The starting design is a 126-residue nanobody modelled against an XRE family transcriptional regulator from Methylobacterium.

Target sequence: MITLTRPVFTPQDLQEVLRVRIEEAGSARVAAAALSVSAAYMLDVRHGRRPASRRLLAALGLELAIVPVEPMEGARHVA

Starting nanobody: QVQLVESGGGLVQAGGSLRLSCAASGRILNIGEIGWFRQAPGKEREIVGAIFWVISKPYYADSVRGRVTISRDYAQNTVYLQMNSLKPEDTAVYYCAAKRVTAGGDGDDFEDQEYWGQGTQVTVSS

Modelled complex:
């Protein structure tokens, strides 16, 4: 069995995803329509003013994940 | 619709390198991820790795980690699979597939992809 280690997206990664989608679409209106959300909402998420809904995440192929806090030392966390 | 066109397969000697290409066209906003798969004779198709289309964030199967690199060329809407230190057991037909963005969909399941390339043969001689 092949094991895959998939990356976990930070909120900043999500903002970058939305920025690039808007750029490739030519406008926030076109990019938002493709994801079935309003342009205003998409821009709010892109700029970090609002959190992404489960629906927006699913439309991007993403979902929320619960990850453990490192117990003693280890990797840096982004809050 | 998204169309995928693969290229770059061929014959290479063990220890060599090869770069495969997967050119995407059509409704590229529908792409969430591009995955690379391979199927060796007598074996099941297996994933080699994948890349998140938009942010070019790749991930790899453990069996090839350290020997392959997946990247995207934004100008050409092309994803590459760079394979190094090739071994005879890497001989297979290599496929790319696009996992589209879907509401409520499982992010892991490439088997439900609507868009696959035709495959390109890679043969590694000893």
């Amino acid at each position: 069995m092949i094991t895959l280690t998939r990356p976990v997206f930070t909120p900043q990664d999500l903002q970058e995803v939305l920025r690039v989608r808007i750029e490739e679409a030519g406008s926030a209106r076109v990019a938002a329509a493709a994801l079935s959300v309003s342009a205003a909402y998409m821009l709010d998420v892109r700029h970090g003013r609002r959190p992404a809904s489960r629906r927006l995440l699913a439309a991007l192929g993403l979902e929320l994940a619960i990850v453990p806090v490192e117990p003693m030392e280890g990797a840096r966390h982004v809050a | 619709q998204v169309q995928l066109v693969e290229s770059g397969g061929g014959l290479v000697q063990a220890g060599g390198s090869l770069r495969l290409s997967c050119a995407a066209s059509g409704r590229i906003l529908n792409i969430g991820e591009i995955g690379w798969f391979r199927q060796a004779p007598g074996k099941e198709r297996e994933i080699v790795g994948a890349i998140f289309w938009v942010i070019s964030k790749p991930y790899y199967a453990d069996s090839v980690r350290g020997r392959v690199t997946i990247s995207r060329d934004y100008a050409q809407n092309t994803v590459y699979l760079q394979m190094n230190s090739l071994k005879p057991e890497d001989t297979a037909v290599y496929y790319c597939a696009a996992k589209r963005v879907t509401a409520g969909g499982d992010g892991d399941d490439f088997e439900d992809q609507e868009y696959w390339g035709q495959g390109t043969q890679v043969t590694v001689s000893s």

Numbering runs sequentially along each chain, without an antibody scheme. The structures and effects described here all come from computation, not from experiment.

The binder's CDR2 lies across the target's N-terminal loop and the following helix. F52 and K57 rest on target P7 and F9, Y59 follows the loop from L4 to P7, and V54 and I55 meet the helix between D13 and R21. In CDR1, L29 lies against target E24 and A25, while V101 in CDR3 touches target L60. Salt bridges join binder E33, K57 and R72 to target R6, D13 and E24, respectively. Each variant is compared with the parent, the best design up to that point.

The first variant makes the changes I55S and V101L, and its predicted hold on the target is looser. In the parent, I55 fits against target F9, D13, E16 and V17. Serine offers little of that nonpolar surface, and leucine adds bulk where V101 meets target L60. Either could be costly, but the variant has no reliable pose in which to check.

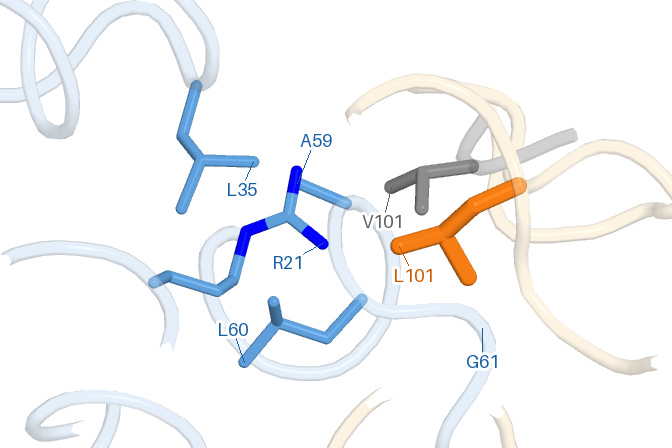
V101L beside target R21, L35, A59, L60 and G61, with the old side chain gray, the new one orange and target residues blue. Only one of the repeated predictions is pictured each time, with dashes for its possible hydrogen bonds; only those that persist from model to model count as bonds in the text.

With E33D and I55F, predicted binding deteriorates. Aspartate keeps the charge in CDR1 but shortens its reach toward target R6, while phenylalanine puts a rigid ring where isoleucine fits between target F9 and V17. The model cannot place this variant with confidence, so lost reach and crowding remain only possibilities.

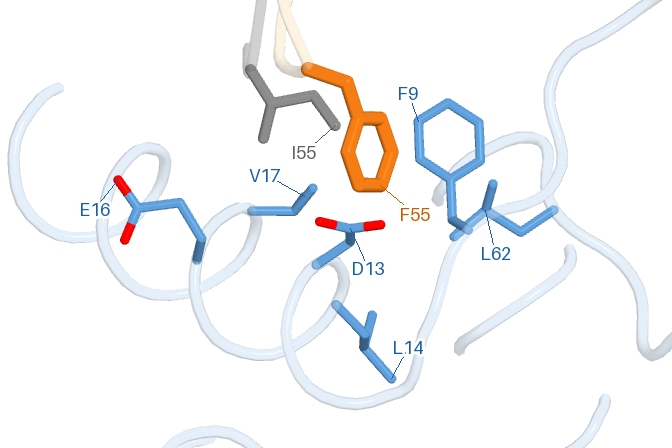
I55F among target F9, D13, L14, E16, V17 and L62.

Pairing F52Y with V54A in CDR2 improves expected affinity over the parent. Y52 keeps the ring's contacts with target P7 and F9 and adds L62. A54 still touches target V17 and V20 but gives up R21, and binder K57 now packs against its salt-bridge partner, D13. A smaller residue facing the helix may let the loop seat better, though the two changes cannot be separated. Both carry forward.

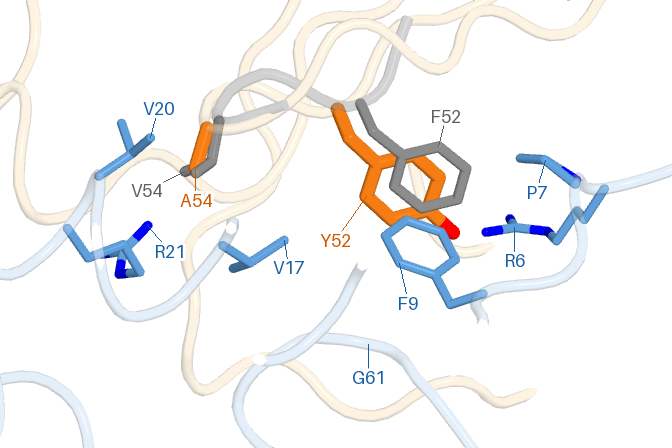
F52Y and V54A with target R6, P7, F9, V17, V20, R21 and G61.

The model suggests that Y52V with V101W leaves affinity far lower than before. Valine cannot span target P7, F9 and L62 as tyrosine does. V101, which in this parent lies against target R21 and L35, becomes a much larger residue. A gap at one site and crowding at the other are plausible, although no dependable pose emerges.

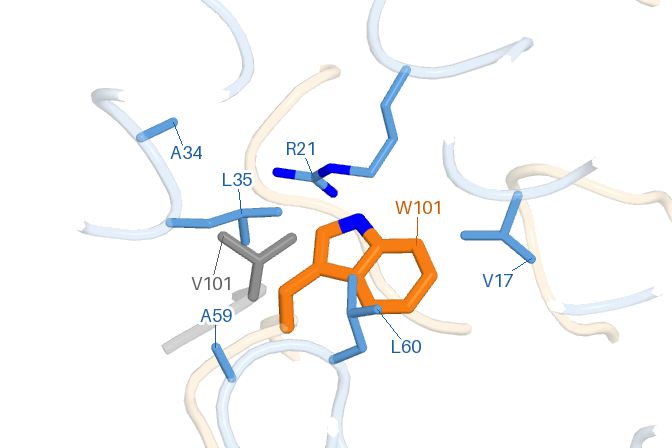
V101W near target V17, R21, A34, L35, A59 and L60.

The binder bearing A54F and K57V is predicted to engage the target much less tightly than the parent, and its placement is uncertain. Phenylalanine needs far more room than A54 occupies against target V17 and V20. Valine can supply neither K57's salt bridge to target D13 nor a side-chain hydrogen bond to the V8 backbone. Either could explain the decline.

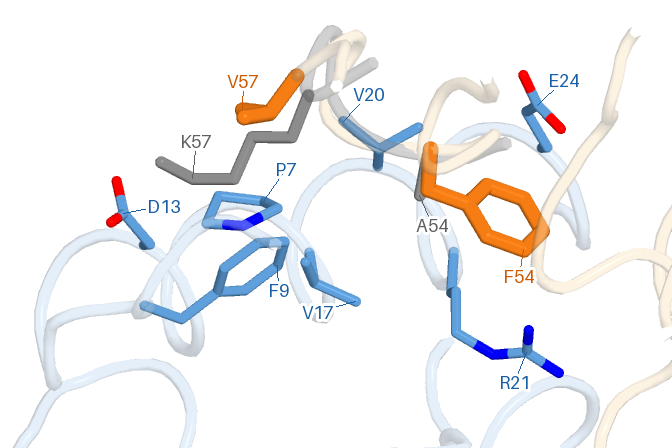
A54F and K57V with target P7, F9, D13, V17, V20, R21 and E24.

With I55Y and V101E, the modelled grip loosens sharply, and no trustworthy pose remains. Tyrosine brings a large ring to I55's site by target F9 and V17. Glutamate might pair with target R21, but would also put a charge beside L35. Smaller and larger replacements for I55 have now both accompanied losses, always alongside another change.

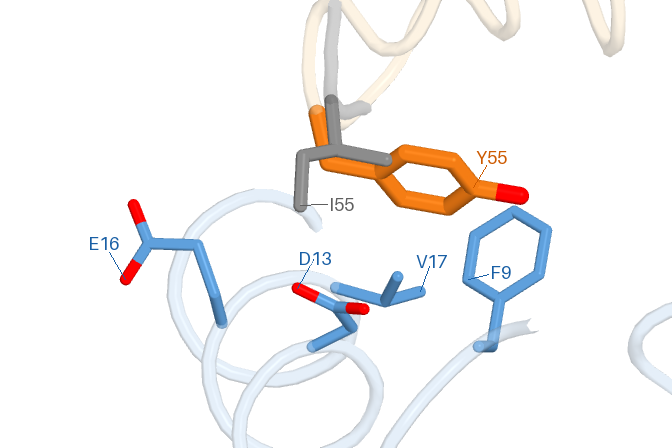
I55Y beside target F9, D13, E16 and V17.

The next variant combines L29G with Y52F, and its predicted hold is far looser. Glycine removes the side chain lying on target E24 and A25 and may make CDR1, whose backbone bonds to target R21, more mobile. Phenylalanine restores the starting ring, which lacked the contact with target L62. Without a credible pose, the loss cannot be divided between them.

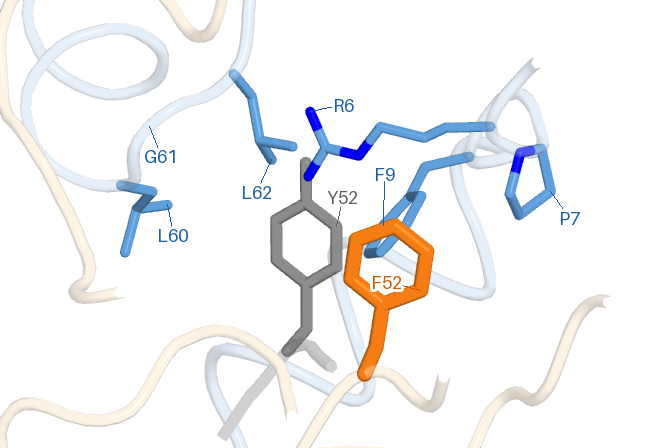
Y52F with target R6, P7, F9, L60, G61 and L62.

Predicted binding after Y59E and V101E deteriorates greatly. The parent's Y59 covers target L4, R6 and P7 and hydrogen-bonds to R6. Glutamate could attract that arginine but lacks the ring's broad packing surface. The pose is unresolved, and V101E, present in an earlier large loss, may itself be responsible.

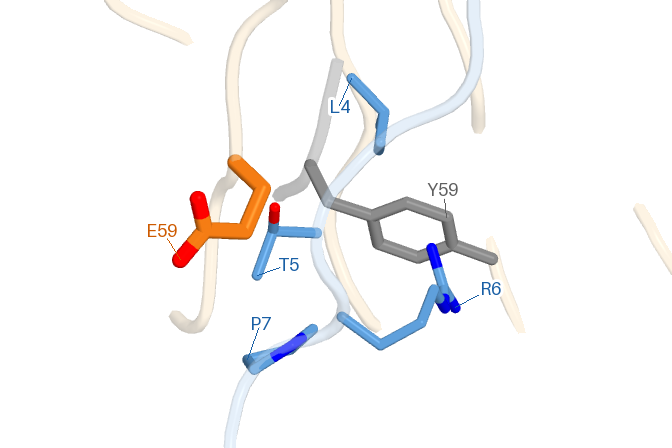
Y59E beside target L4, T5, R6 and P7.

For W53F in CDR2 with A103L in CDR3, expected affinity declines from the parent. W53 only grazes target E24, and F53 makes no consistent contact. L103 brushes target R21, where alanine had no lasting partner. These marginal contacts do little to explain the result.

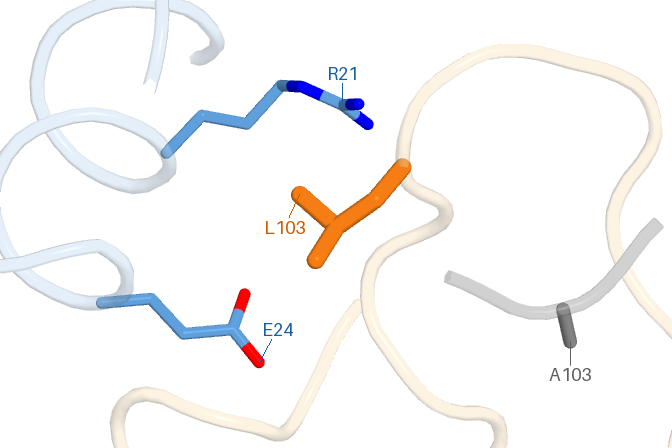
A103L near target R21 and E24, with the old binder overlaid on the new pose.

According to the model, Y52W with Y59V leaves affinity far below the parent's. Tryptophan may be too broad for the space among target P7, F9 and L62, while valine gives up Y59's ring and its hydrogen bond to target R6. Both readings are tentative because the binder finds no well-defined position.

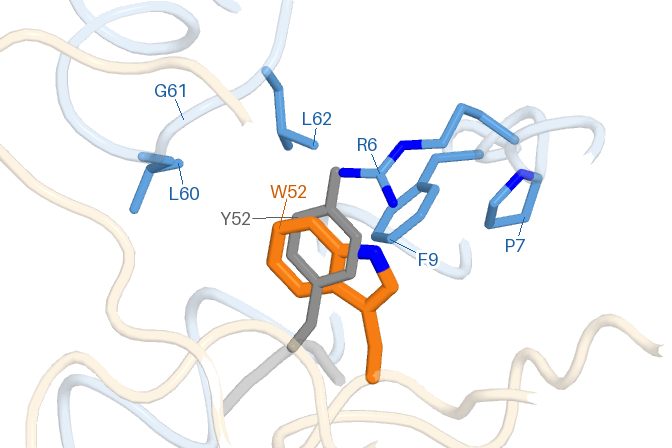
Y52W among target R6, P7, F9, L60, G61 and L62.

A binder carrying L29F and G32V in CDR1 is predicted to engage more tightly than the parent. Position 29 exchanges its contacts with target R21, E24 and A25 for packing on A34. V32 reaches target L60 and G61, where glycine made no regular contact.

The interface also shifts elsewhere. Binder Y52 leaves target P7, meets V17 and hydrogen-bonds to the L60 backbone. Binder F110 gains target R55, and binder K99 no longer sits near the like charge of target R6. The gain may reflect this reseating as much as either side chain. Both changes join the parent.

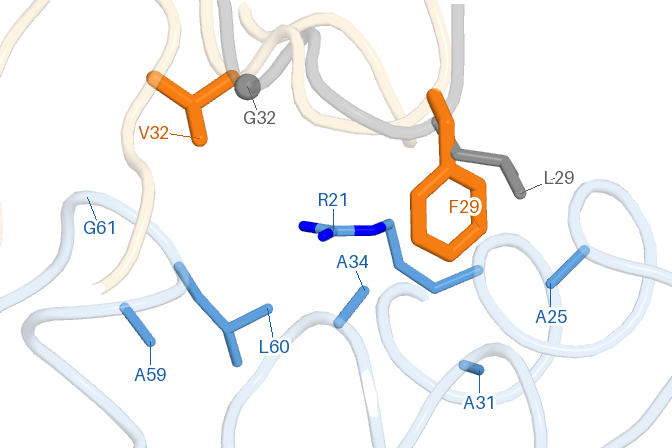
L29F and G32V with target R21, A25, A31, A34, A59, L60 and G61.

Under Y52F and F110E, the computed grip loosens greatly. Without its hydroxyl, residue 52 loses the bond to the target's L60 backbone and moves from V17 and L62 back toward P7, keeping F9. In CDR3, E110 abandons the packing F110 made on target R55, A58 and A59. Two sites lose contacts, so this variant alone cannot say which matters more.

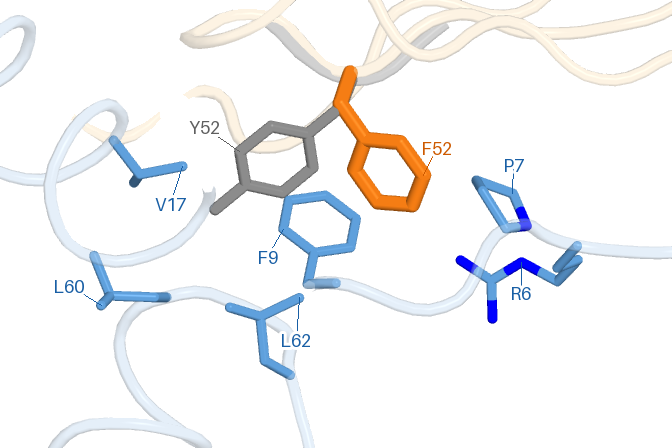
Y52F beside target R6, P7, F9, V17, L60 and L62.

Changing F29W and Y52V together makes the predicted hold much looser. W29 trades target A34 for E24, A25 and V30, and binder W53 gains a hydrogen bond to E24. However, V52 retains only target F9, binder K57 stops packing on F9 and D13, and binder F110 loses target A58. The added contacts apparently cannot offset the thinner packing around CDR2.

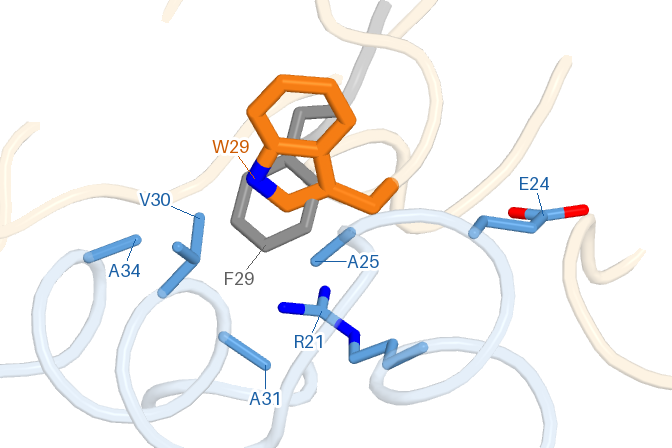
F29W near target R21, E24, A25, V30, A31 and A34.

Modelled binding deteriorates markedly after F29D and K57H. Aspartate loses the ring's contact with target A34 and finds no stable substitute. H57 stays on target P7 and F9, but a hydrogen bond replaces the salt bridge to D13, and the bond to the V8 backbone disappears. Binder Y59 also loses its hydrogen bond to target R6. Histidine, shorter and usually neutral, seems to do only part of lysine's job, though F29D may share the cost.

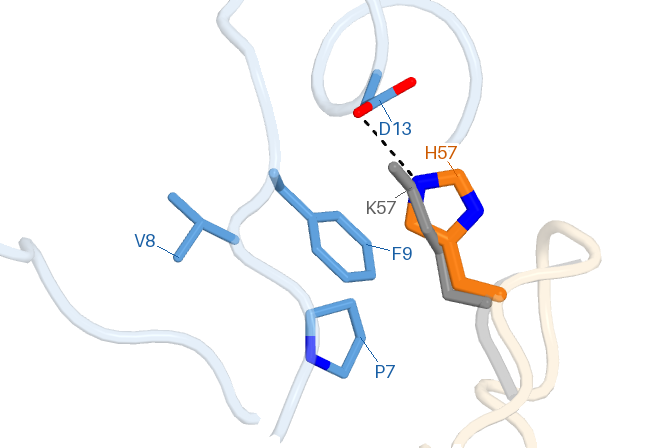
K57H with target P7, V8, F9 and D13.

With V101P and F110E in CDR3, expected affinity improves over the parent. P101 touches target A59, as V101 now does, while E110 again gives up target R55, A58 and A59. Elsewhere, binder F29 gains target V30 and W53 hydrogen-bonds to target E24, though K57 loses its packing on D13. Proline may help by restricting the loop's shape. Since F110E appears in both a loss and a gain, Y52F becomes the likelier cause of that earlier loss. V101P and F110E both carry forward.

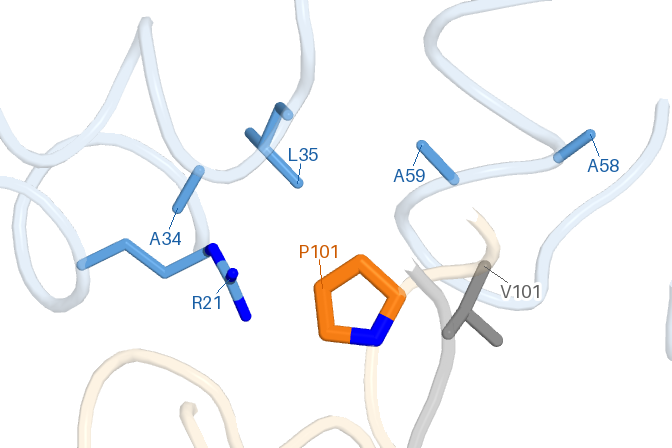
V101P near target R21, A34, L35, A58 and A59.

The model suggests that P58V with Y59I lowers affinity. Neither residue at binder position 58 keeps contact with the target. I59 still packs on target L4, R6 and P7 but cannot make tyrosine's hydrogen bond to R6. That missing bond may matter, as may the removal of proline's constraint on CDR2.

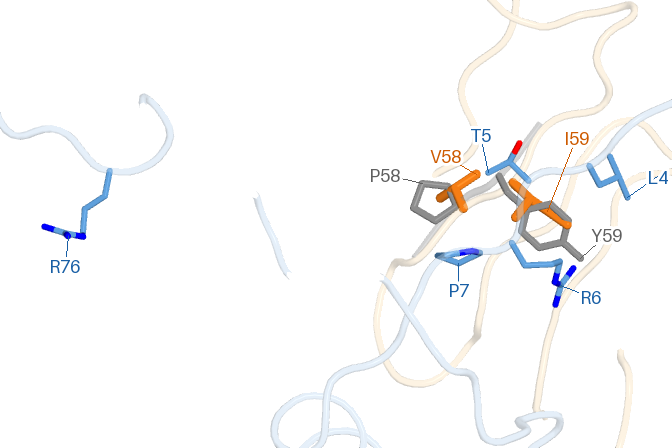
Y59I and P58V with target L4, T5, R6, P7 and R76.

The binder with P58V and Q113Y is predicted to engage far less tightly than the parent. Neither position, in CDR2 or CDR3, holds a contact with the target before or after, so contacts do not explain this. An effect on loop shape is possible, and the recurrence of P58V weakens the case against Y59I.

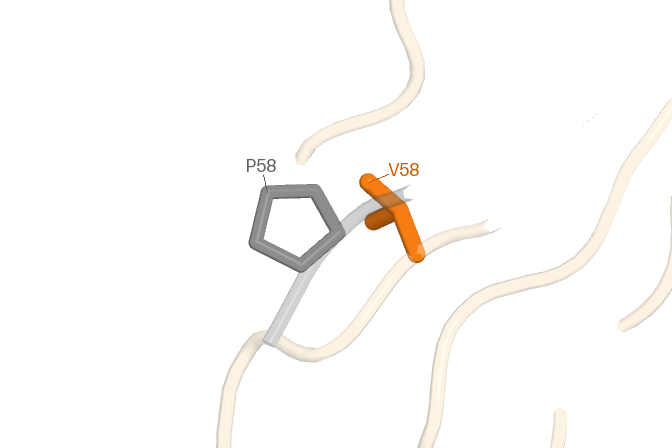
P58V, with no target residue close enough to be drawn.

The best design carries L29F, G32V, F52Y, V54A, V101P and F110E. Its predicted binding is far better than the start's, and its interface is modelled with confidence.

Final nanobody: QVQLVESGGGLVQAGGSLRLSCAASGRIFNIVEIGWFRQAPGKEREIVGAIYWAISKPYYADSVRGRVTISRDYAQNTVYLQMNSLKPEDTAVYYCAAKRPTAGGDGDDEEDQEYWGQGTQVTVSS

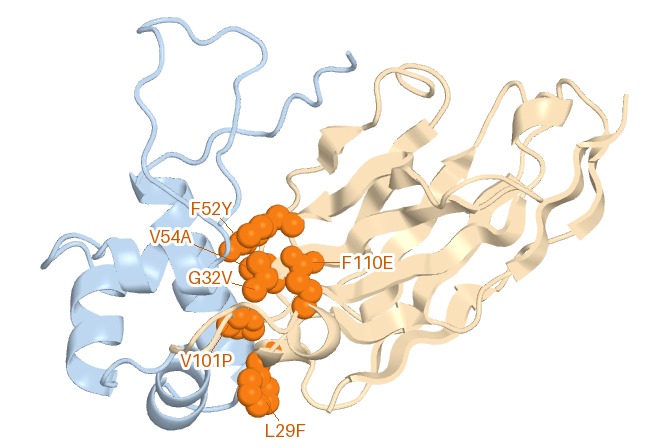
The final complex, with the target pale blue, the binder pale orange and side chains that differ from the start as orange spheres.

The predictions favor a closely fitted CDR2, although paired changes make each single-position preference an inference. Tyrosine at binder position 52 has the most support: its ring meets target F9, V17 and L62, and its hydroxyl can bond to the L60 backbone. Beside it, the favored residues are a small A54 against target V17 and V20, a branched nonpolar I55 between F9 and V17, a long cationic K57 for D13 and the V8 backbone, and Y59 along the N-terminal loop, bonding to R6.

Around that core, the model prefers nonpolar residues in CDR1, with F29 reaching target V30 and A34, and V32 on target L60. Binder W53 and R72 give target E24 polar partners. A compact P101 suits target A59, and with it the ring at binder position 110 appears dispensable.

The changes to avoid, on these predictions, are replacing Y52 or Y59, putting rings at 54 or 55, shortening or neutralizing K57, placing glycine or aspartate at 29, and adding bulk or negative charge at 101. P58 is also best kept, even though it makes no steady contact with the target.